# Side-chain changes in an antibody Fv directed at a bacterial DUF3870 domain-containing protein

The target is a bacterial DUF3870 domain-containing protein, or possibly one domain of it: MEGINTIFIAGHARLPQGMAAKSMFETLTVTAEVDRKYGVIIDASCTLATEHGREFIGHLLKGFSVKDDVEKMTQVIQEHYRGKATNALTAAIKDLEVQYKGI

The starting binder is an antibody Fv: VH: QVQLVQSGAEVKKPGASVKVSCKAFGYDINDFRTHWVRQAPGQGLEWVGWILPKFGITNYAQKFQGRVTMTRDTSISTAYMELSRLRSDDTAVYYCARLVYSPSLEEIWGQGTMVTVSS VL: DIQMTQSPSSVSASVGDRVTIACRASESVKTLLNWYQQRPGKAPQLLIYAASDLDSGVPSRFSGSGSGTDFTLTINSLQPEDFATYYCQQDKKLPFTFGGGTKLEIK

A model of the two together, with the target as the first chain:
Amino acid sequence: MEGINTIFIAGHARLPQGMAAKSMFETLTVTAEVDRKYGVIIDASCTLATEHGREFIGHLLKGFSVKDDVEKMTQVIQEHYRGKATNALTAAIKDLEVQYKGI
Amino acid sequence: QVQLVQSGAEVKKPGASVKVSCKAFGYDINDFRTHWVRQAPGQGLEWVGWILPKFGITNYAQKFQGRVTMTRDTSISTAYMELSRLRSDDTAVYYCARLVYSPSLEEIWGQGTMVTVSS
Amino acid sequence: DIQMTQSPSSVSASVGDRVTIACRASESVKTLLNWYQQRPGKAPQLLIYAASDLDSGVPSRFSGSGSGTDFTLTINSLQPEDFATYYCQQDKKLPFTFGGGTKLEIK
């Protein structure tokens, strides 16, 4: 990892309303630091409300490529995350691929 | 130096369980999935599943669902695979591996653990 | 699950020969196909990723091609160290699945 050219990207998707007390929650964002050449996620986070949720999602995504592994990432999210944000997370991951390829 | 070192060979009777260990050196196992792959004598490779150690999150191939349990002890950098209700067709070499879905990181395989199930 | 079918199951060949190994997926894996080499008594080693990209240190006599469901590993000018078993593996979706293997033997 040392000496690898990395970039920071963000993917966005619409968040289901009704979970937050006041809604600024029109979007869910997944952020990732990826290596430039292969798109492999070195570190990731998202705008879920709890730190535990952000860490959980970040660890699920680590090691996948935003270029090649969108289907695997959506499988893993759908299998291990049971919440209102599941569809938003998978859509935000698909948007990560779009942002990576637009570089 | 990065490596994976597995526990020694096991001989078991049908119906028993086996637990194979996989100790990681040179990297933080919390950062990567540890995969398990088996190979019956003279046969091909079969993916069993993976564990993501920090949260103990697992994904198992459907064939093993209900018989396999993957666990870890991060304080000693060790992953475990337990297979229960053994039958003779579970006889195989069991590998642990740090597989990568892209070439940005080196793949690391353990040396393999022979598990023999015989009556 | 995506089934991976390799052919042939074994090949006898001589040093200097050209060998071609086929792999077919039961559904499209796009280019998300890897090739592994396994020498007797050793763990598998990654040879080719993304259908056609050689892993670091792999000799240029190895090449991979294909996309979708049909893939080929070719070894040009076979060398003594190439006698091993070769596996294809899809990494498009979980669970990972491997082909049945192709054993390459010296003639």
């Amino acid at each position: 990892m040392e000496g690898i050219n990395t970039i920071f990207i963000a993917g966005h998707a619409r968040l289901p309303q009704g979970m937050a007390a006041k809604s600024m929650f029109e979007t869910l964002t997944v952020t990732a630091e990826v290596d430039r050449k292969y798109g492999v996620i070195i570190d990731a986070s998202c705008t879920l409300a709890t730190e535990h949720g952000r860490e959980f999602i970040g660890h699920l995504l680590k090691g996948f490529s935003v270029k090649d592994d969108v289907e695997k990432m959506t499988q893993v999210i759908q299998e291990h995350y049971r919440g209102k944000a599941t569809n938003a997370l998978t859509a935000a991951i698909k948007d990560l691929e779009v942002q990576y390829k637009g570089i | 130096q990065v490596q994976l070192v597995q526990s020694g060979a096991e001989v078991k009777k049908p119906g028993a369980s086996v637990k194979v260990s996989c100790k990681a050196f040179g990297y933080d196992i919390n950062d990567f999935r540890t995969h398990w792959v088996r190979q019956a004598p003279g046969q091909g490779l079969e993916w069993v599943g993976w564990i993501l150690p920090k949260f103990g999150i697992t994904n198992y191939a459907q064939k093993f669902q209900g018989r396999v349990t993957m666990t870890r002890d991060t304080s000693i950098s060790t992953a475990y695979m337990e297979l229960s209700r053994l039958r003779s067709d579970d006889t195989a070499v069991y590998y642990c591996a740090r597989l990568v879905y892209s070439p940005s990181l080196e793949e690391i395989w353990g040396q393999g653990t022979m598990v023999t199930v015989s009556s | 699950d995506i089934q991976m079918t390799q052919s042939p199951s074994s090949v006898s060949a001589s040093v200097g020969d050209r060998v071609t190994i086929a792999c077919r997926a039961s559904e499209s894996v796009k280019t998300l196909l890897n090739w592994y080499q396994q020498r007797p008594g050793k763990a598998p080693q990654l040879l080719i990723y993304a259908a056609s990209d050689l892993d670091s240190g792999v000799p240029s006599r190895f090449s991979g091609s294909g996309s979708g469901t049909d893939f080929t590993l070719t070894i040009n000018s076979l060398q003594p160290e190439d006698f091993a078993t070769y596996y294809c593996q899809q990494d498009k979706k979980l669970p990972f699945t491997f082909g049945g293997g192709t054993k390459l033997e010296i003639k």

Binder residues carry the prefix H: for the heavy chain or L: for the light chain, and residues without a prefix belong to the target. Numbering is sequential along each chain and follows no antibody scheme.

The site includes a helical face, where F56, H59, L60 and V76 lie against CDR-H2. Loop residues K62 and F64 meet CDR-H1, while the light chain faces a charged stretch containing D68, E71 and K72. CDR-H3 lies near Y38, a loop residue flanked by strands bearing D35, V40 and I42. All structures and binding outcomes described here are predicted, and none has been measured.

## 1. Position H:105

The first variant changes L to Y at position H:105 in CDR-H3, where the leucine makes no lasting contact with the target. In silico it performs about as well as the starting design, which remains the running best.

The tyrosine only grazes V40 and I42, and H:Y101 loses its contacts with F64, D69 and K72. The larger ring appears to be tolerated without finding much surface to bury.

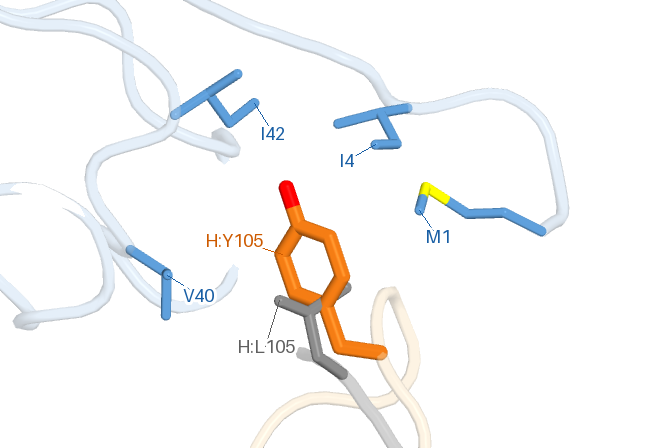
L to Y at position H:105 near V40 and I42, with the old side chain in gray, the new one in orange and target residues in blue. The close-ups each come from a single predicted structure, whose polar contacts are dashed; the discussion ignores those that don't recur across predictions.

## 2. Positions H:52 and H:58

Two CDR-H2 changes come together: L to N at position H:52 and T to D at position H:58. The leucine rests against H59, and the threonine has a backbone hydrogen bond with H80. By the model, this variant is less likely to bind than the running best.

No reliable pose emerges, so its contacts are unknown. Losing a nonpolar contact or introducing a charge could each be responsible.

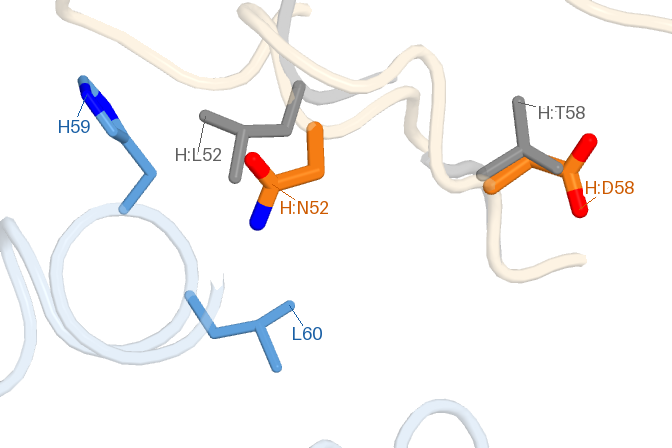
L to N at position H:52 and T to D at position H:58, shown with H59 and L60.

## 3. Positions H:57 and H:107

This variant combines I to V at position H:57 in CDR-H2 with E to H at position H:107 in CDR-H3. The isoleucine touches F56, L60 and H80, whereas the glutamate has no regular partner on the target. The pair outperforms the starting design in silico and becomes the running best.

Valine keeps F56 and H80 but no longer reaches L60, and the histidine does not engage the target. Elsewhere H:F32 meets K62 and G63, H:V100 meets G63, and H:Y101 leaves F64, D69 and K72. The Fv may be settling closer to the K62 loop, though neither change can be credited alone.

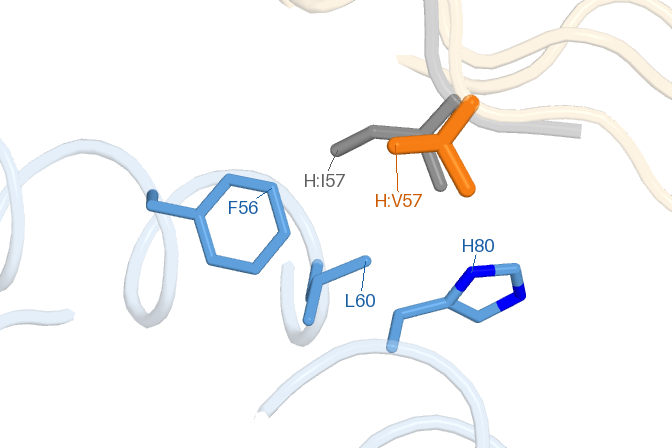
I to V at position H:57, shown with F56, L60 and H80.

## 4. Position L:91

In CDR-L3, the change is D to N at position L:91. The aspartate has a salt bridge and a backbone hydrogen bond with K72, but also lies near the negatively charged D69. The model finds binding about equally likely, and the aspartate stays.

Asparagine retains only the backbone bond. The contact of H:V100 with G63 and the salt bridge from L:K92 to E71 also disappear. Removing the charge probably trades an attraction against a repulsion, with little net effect.

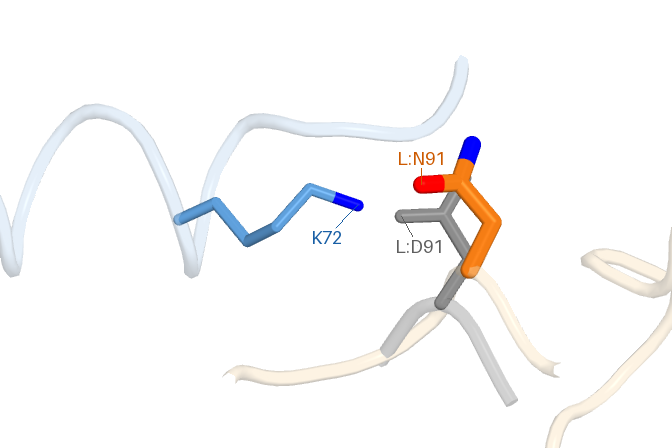
D to N at position L:91, shown with K72.

## 5. Position H:33

The next change is R to V at position H:33 in CDR-H1. This arginine donates hydrogen bonds to the backbone of L60 and K62 and lies against F64. The variant is far less likely to bind, by the model, and is set aside.

The complex cannot be placed with confidence. Valine is short and has no side-chain donors, so the loss plausibly reflects the removal of an anchor to the target's backbone.

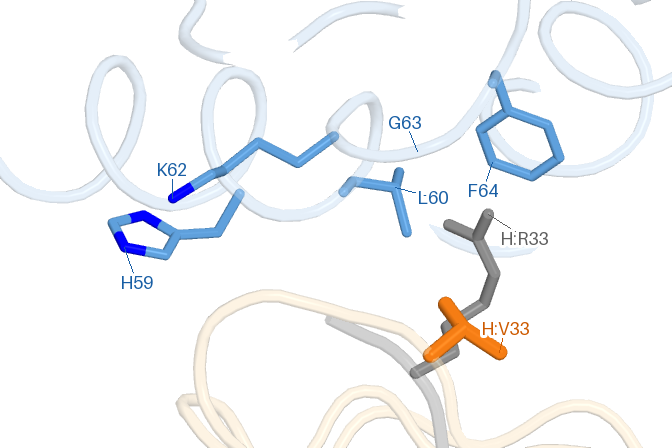
R to V at position H:33, shown with L60, K62 and F64.

## 6. Position H:101

Here CDR-H3 receives Y to H at position H:101. In the running best, the tyrosine merely brushes Y38 and V40. Histidine outperforms it in silico and is carried forward.

The new ring both lies against Y38 and hydrogen bonds to it. L:D53 also gains packing and a hydrogen bond there, while L:Y49 loses its own bond to Y38, and H:P103 reaches K37. A compact aromatic ring with polar nitrogens seems to fit beside Y38 better than the longer tyrosine does.

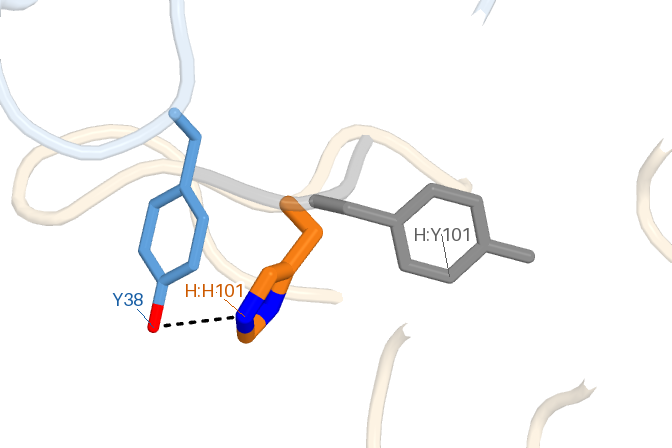
Y to H at position H:101, shown with Y38.

## 7. Position H:101

The same site now takes H to T at position H:101, replacing the ring that contacts and hydrogen bonds to Y38. This variant underperforms the running best by a wide margin in silico, so histidine remains.

Threonine instead touches S65 and D69 and hydrogen bonds to the latter. Some contacts appear elsewhere, including a salt bridge from H:K54 to E55, but H:P103 leaves D35 and K37, and H:L105 leaves I42. The gains apparently cannot offset the loosening of CDR-H3 from the strands.

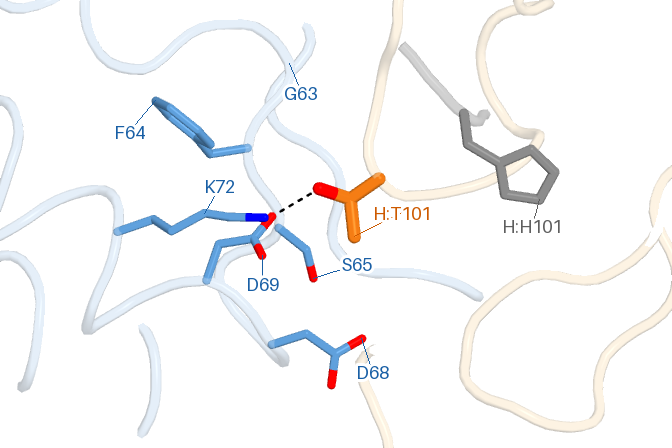
H to T at position H:101, with the old binder laid onto the new pose near S65, D68 and D69.

## 8. Positions H:104 and L:92

S to I at position H:104 in CDR-H3 is paired with K to R at position L:92 in CDR-L3. The serine has no consistent contact, while the lysine lies along E71 and forms a salt bridge with it. By the model, the result is more likely to bind, and it becomes the running best.

Isoleucine settles against D35 and I42, and H:S102 gains a hydrogen bond to D35. Arginine preserves the salt bridge, although L:L94 loses contact with Q75. Added nonpolar coverage of the strands is a reasonable explanation, but the two changes are not separated.

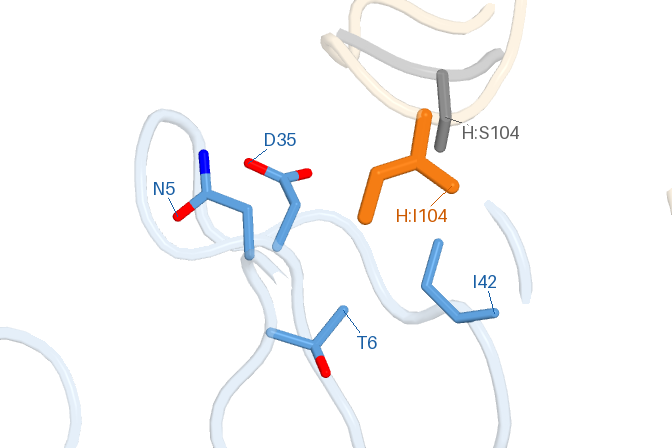
S to I at position H:104, shown with D35 and I42.

## 9. Position L:32

This variant makes the change L to F at position L:32 in CDR-L1, where leucine sits against D68. It underperforms badly in silico and is not kept.

Phenylalanine still touches D68, and H:K54 gains a salt bridge with E55. However, H:H101 loses its hydrogen bond to Y38, and H:P103 parts from D35 and K37. The bulkier ring may shift the Fv enough to disturb CDR-H3.

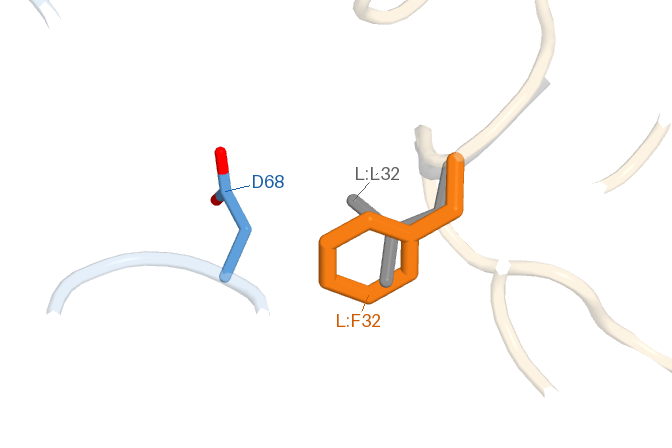
L to F at position L:32, shown with D68.

## 10. Positions H:52 and H:102

The changes are L to Y at position H:52 and S to T at position H:102. The CDR-H2 leucine contacts H59 and L60, and the CDR-H3 serine touches V40 and hydrogen bonds to D35. The model makes this variant far less likely to bind, leaving the running best in place.

Tyrosine keeps the leucine's partners and extends to V76, which H:W50 gives up. H:R33 loses its bond to the L60 backbone, and threonine retains V40 without the bond to D35. Crowding by the tyrosine, a poorly oriented threonine hydroxyl or both could account for the decline.

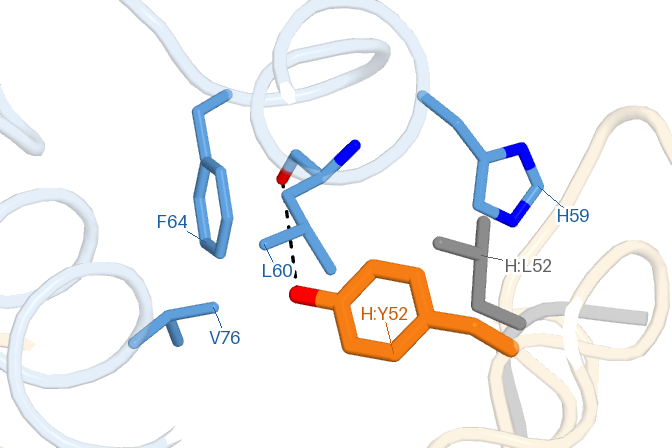
L to Y at position H:52, shown with H59, L60, F64 and V76.

## 11. Positions H:101 and L:92

H to T at position H:101 is now combined with R to K at position L:92. The histidine engages Y38, and the arginine pairs with E71. In silico the variant greatly underperforms the running best and is dropped.

Lysine maintains the salt bridge, but threonine only skims V40, G63 and D69. H:S102 loses its bond to D35, and H:P103 leaves D35 and K37. Given variant 7, threonine is the likelier cause.

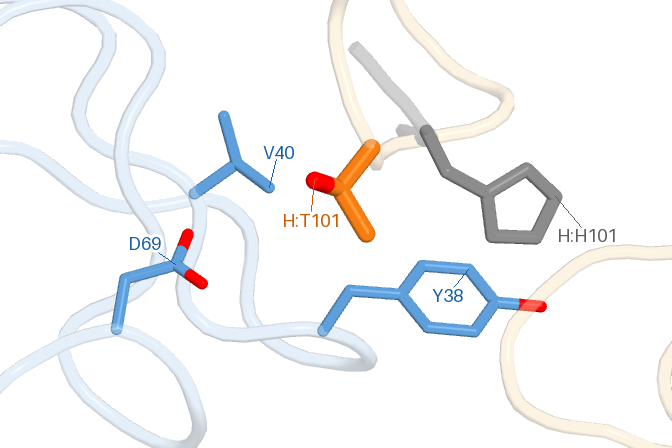
H to T at position H:101, shown with Y38, V40 and D69.

## 12. Positions H:33 and H:104

This variant joins R to S at position H:33 with I to L at position H:104. The arginine holds the backbone of L60 and K62 beside F64, while the isoleucine covers D35 and I42. Binding becomes far less likely, by the model, and neither change is retained.

The predicted pose is too uncertain to assign contacts. The resemblance to variant 5 points to the missing arginine, and the effect of leucine remains unresolved.

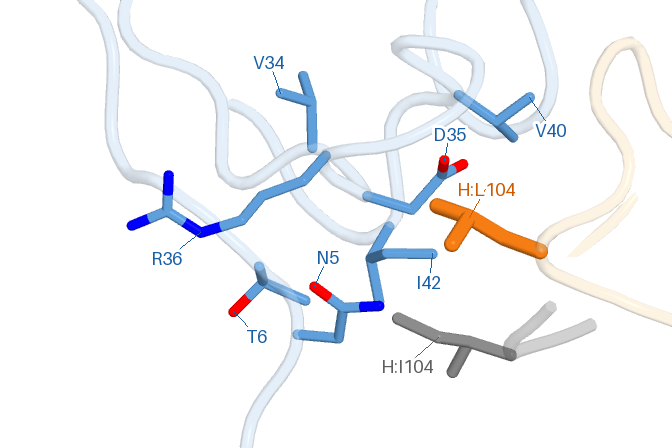
I to L at position H:104, with the variant laid onto the earlier design's pose near D35, V40 and I42.

## 13. Positions H:58 and H:102

Next come T to Q at position H:58 and S to N at position H:102. The threonine now has only marginal contact with H80, and the serine bonds to D35 and touches V40. The combination underperforms heavily in silico, and the running best stands.

H:Q58 makes a backbone hydrogen bond with H80. Asparagine keeps V40 but not the D35 bond, while H:H101 leaves Y38 and H:P103 leaves D35. As in variant 10, the space may suit only a small serine, although both variants carry a second change.

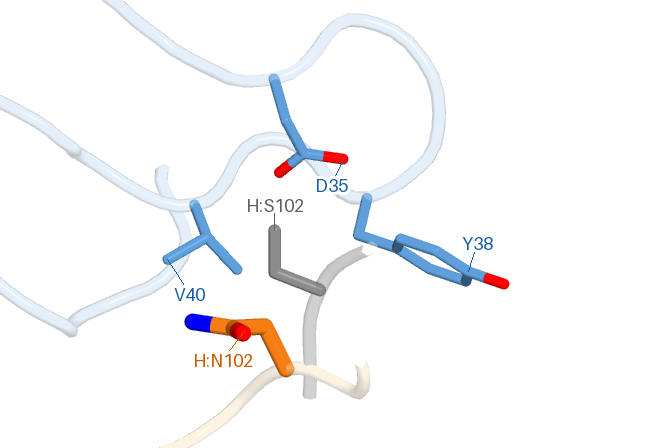
S to N at position H:102, shown with D35, Y38 and V40.

## 14. Positions H:28 and H:101

D to T at position H:28 in CDR-H1 accompanies H to T at position H:101. The aspartate has no stable target contact, whereas the histidine is bonded to Y38. By the model, this variant is less likely to bind and is not adopted.

H:T28 likewise finds no partner, and H:T101 only brushes V40. H:P103 loses K37, and L:Y49 moves its hydrogen bond from D68 to Y38. Loss of the histidine again seems responsible, but the contacts do not establish why the decline is milder than in variants 7 and 11.

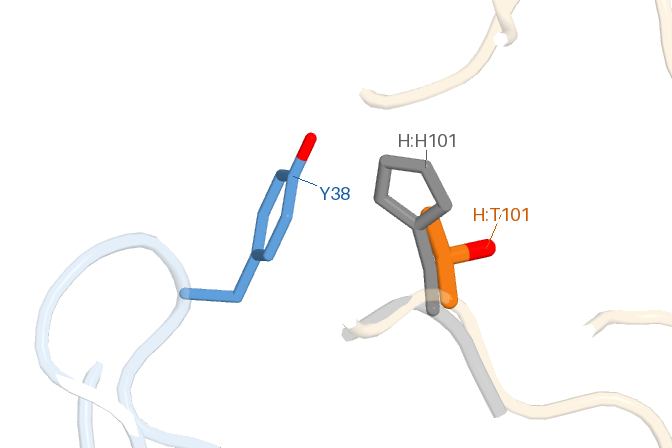
H to T at position H:101, shown with Y38.

## 15. Position H:31

The change D to T at position H:31 replaces a CDR-H1 aspartate that forms a salt bridge with K62. The variant is roughly level with the running best in silico, so the aspartate is kept.

Threonine makes only glancing contact with H59 and K62. The salt bridge appears to contribute little, as is common for charge pairs exposed to water.

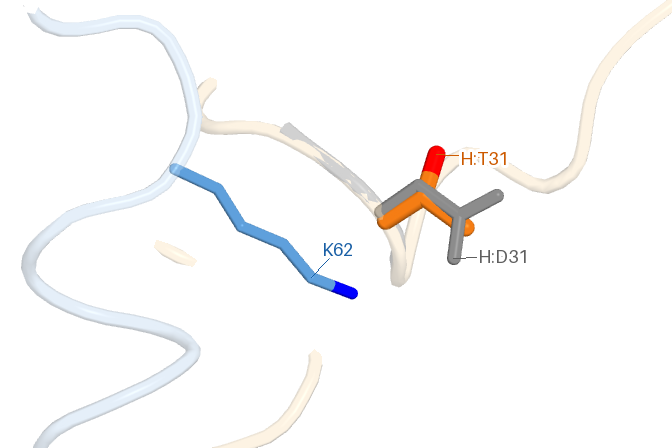
D to T at position H:31, shown with K62.

## 16. Positions H:101 and L:92

H to R at position H:101 is paired with R to K at position L:92, replacing the partners of Y38 and E71 respectively. The variant underperforms in silico, and the running best is unchanged.

H:R101 forms a salt bridge with D69 but lies close to the positive K72. L:K92 no longer pairs with E71 and only grazes K72, while L:Y49 loses its bond to D68. The new charge pair probably fails to repay the nearby repulsion and the lost interactions with Y38 and E71.

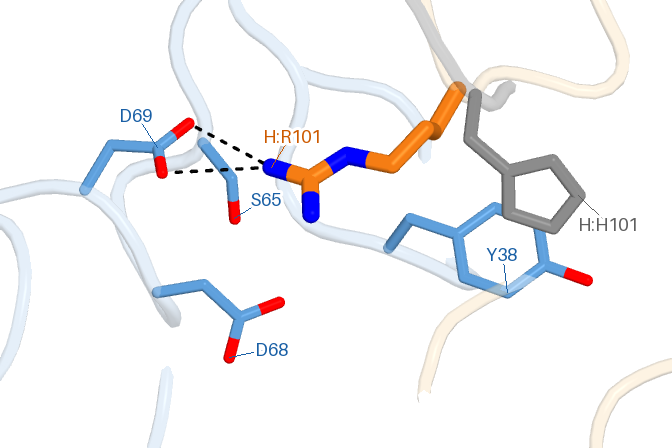
H to R at position H:101, shown with Y38, S65, D68 and D69.

## The resulting design and the target's preferences

The overall best is variant 8: VH: QVQLVQSGAEVKKPGASVKVSCKAFGYDINDFRTHWVRQAPGQGLEWVGWILPKFGVTNYAQKFQGRVTMTRDTSISTAYMELSRLRSDDTAVYYCARLVHSPILEHIWGQGTMVTVSS VL: DIQMTQSPSSVSASVGDRVTIACRASESVKTLLNWYQQRPGKAPQLLIYAASDLDSGVPSRFSGSGSGTDFTLTINSLQPEDFATYYCQQDRKLPFTFGGGTKLEIK

It carries I to V at position H:57, Y to H at position H:101, S to I at position H:104, E to H at position H:107 and K to R at position L:92. By the model, it is far more likely to bind than the starting design, and its interface is predicted with confidence.

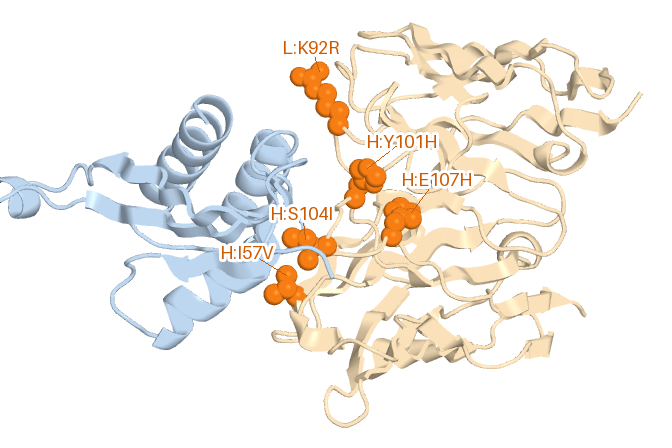
The whole final complex, with the target in pale blue, the binder in pale orange and side chains that differ from the start as orange spheres.

The predictions most clearly favor arginine at H:33, whose long side chain reaches the backbone of L60 and K62, and histidine at H:101, whose small polar ring engages Y38. With support only from paired changes, they also favor serine at H:102 for bonding to D35 and a branched nonpolar residue at H:104 over I42.

On the helical face, the favored design uses modest aliphatic side chains at H:52 and H:57, alongside the untested aromatics H:W50 and H:F55. Its light chain offers leucine at L:32 to D68 and a positive charge at L:92 to E71. The charges at H:31 and L:91 each appear dispensable.

The predictions disfavor short replacements for H:R33, threonine at H:101 and phenylalanine at L:32, and possibly arginine at H:101 and tyrosine at H:52. More broadly, they favor keeping CDR-H3 seated on the surface from D35 to I42 over gaining an isolated hydrogen bond or salt bridge elsewhere.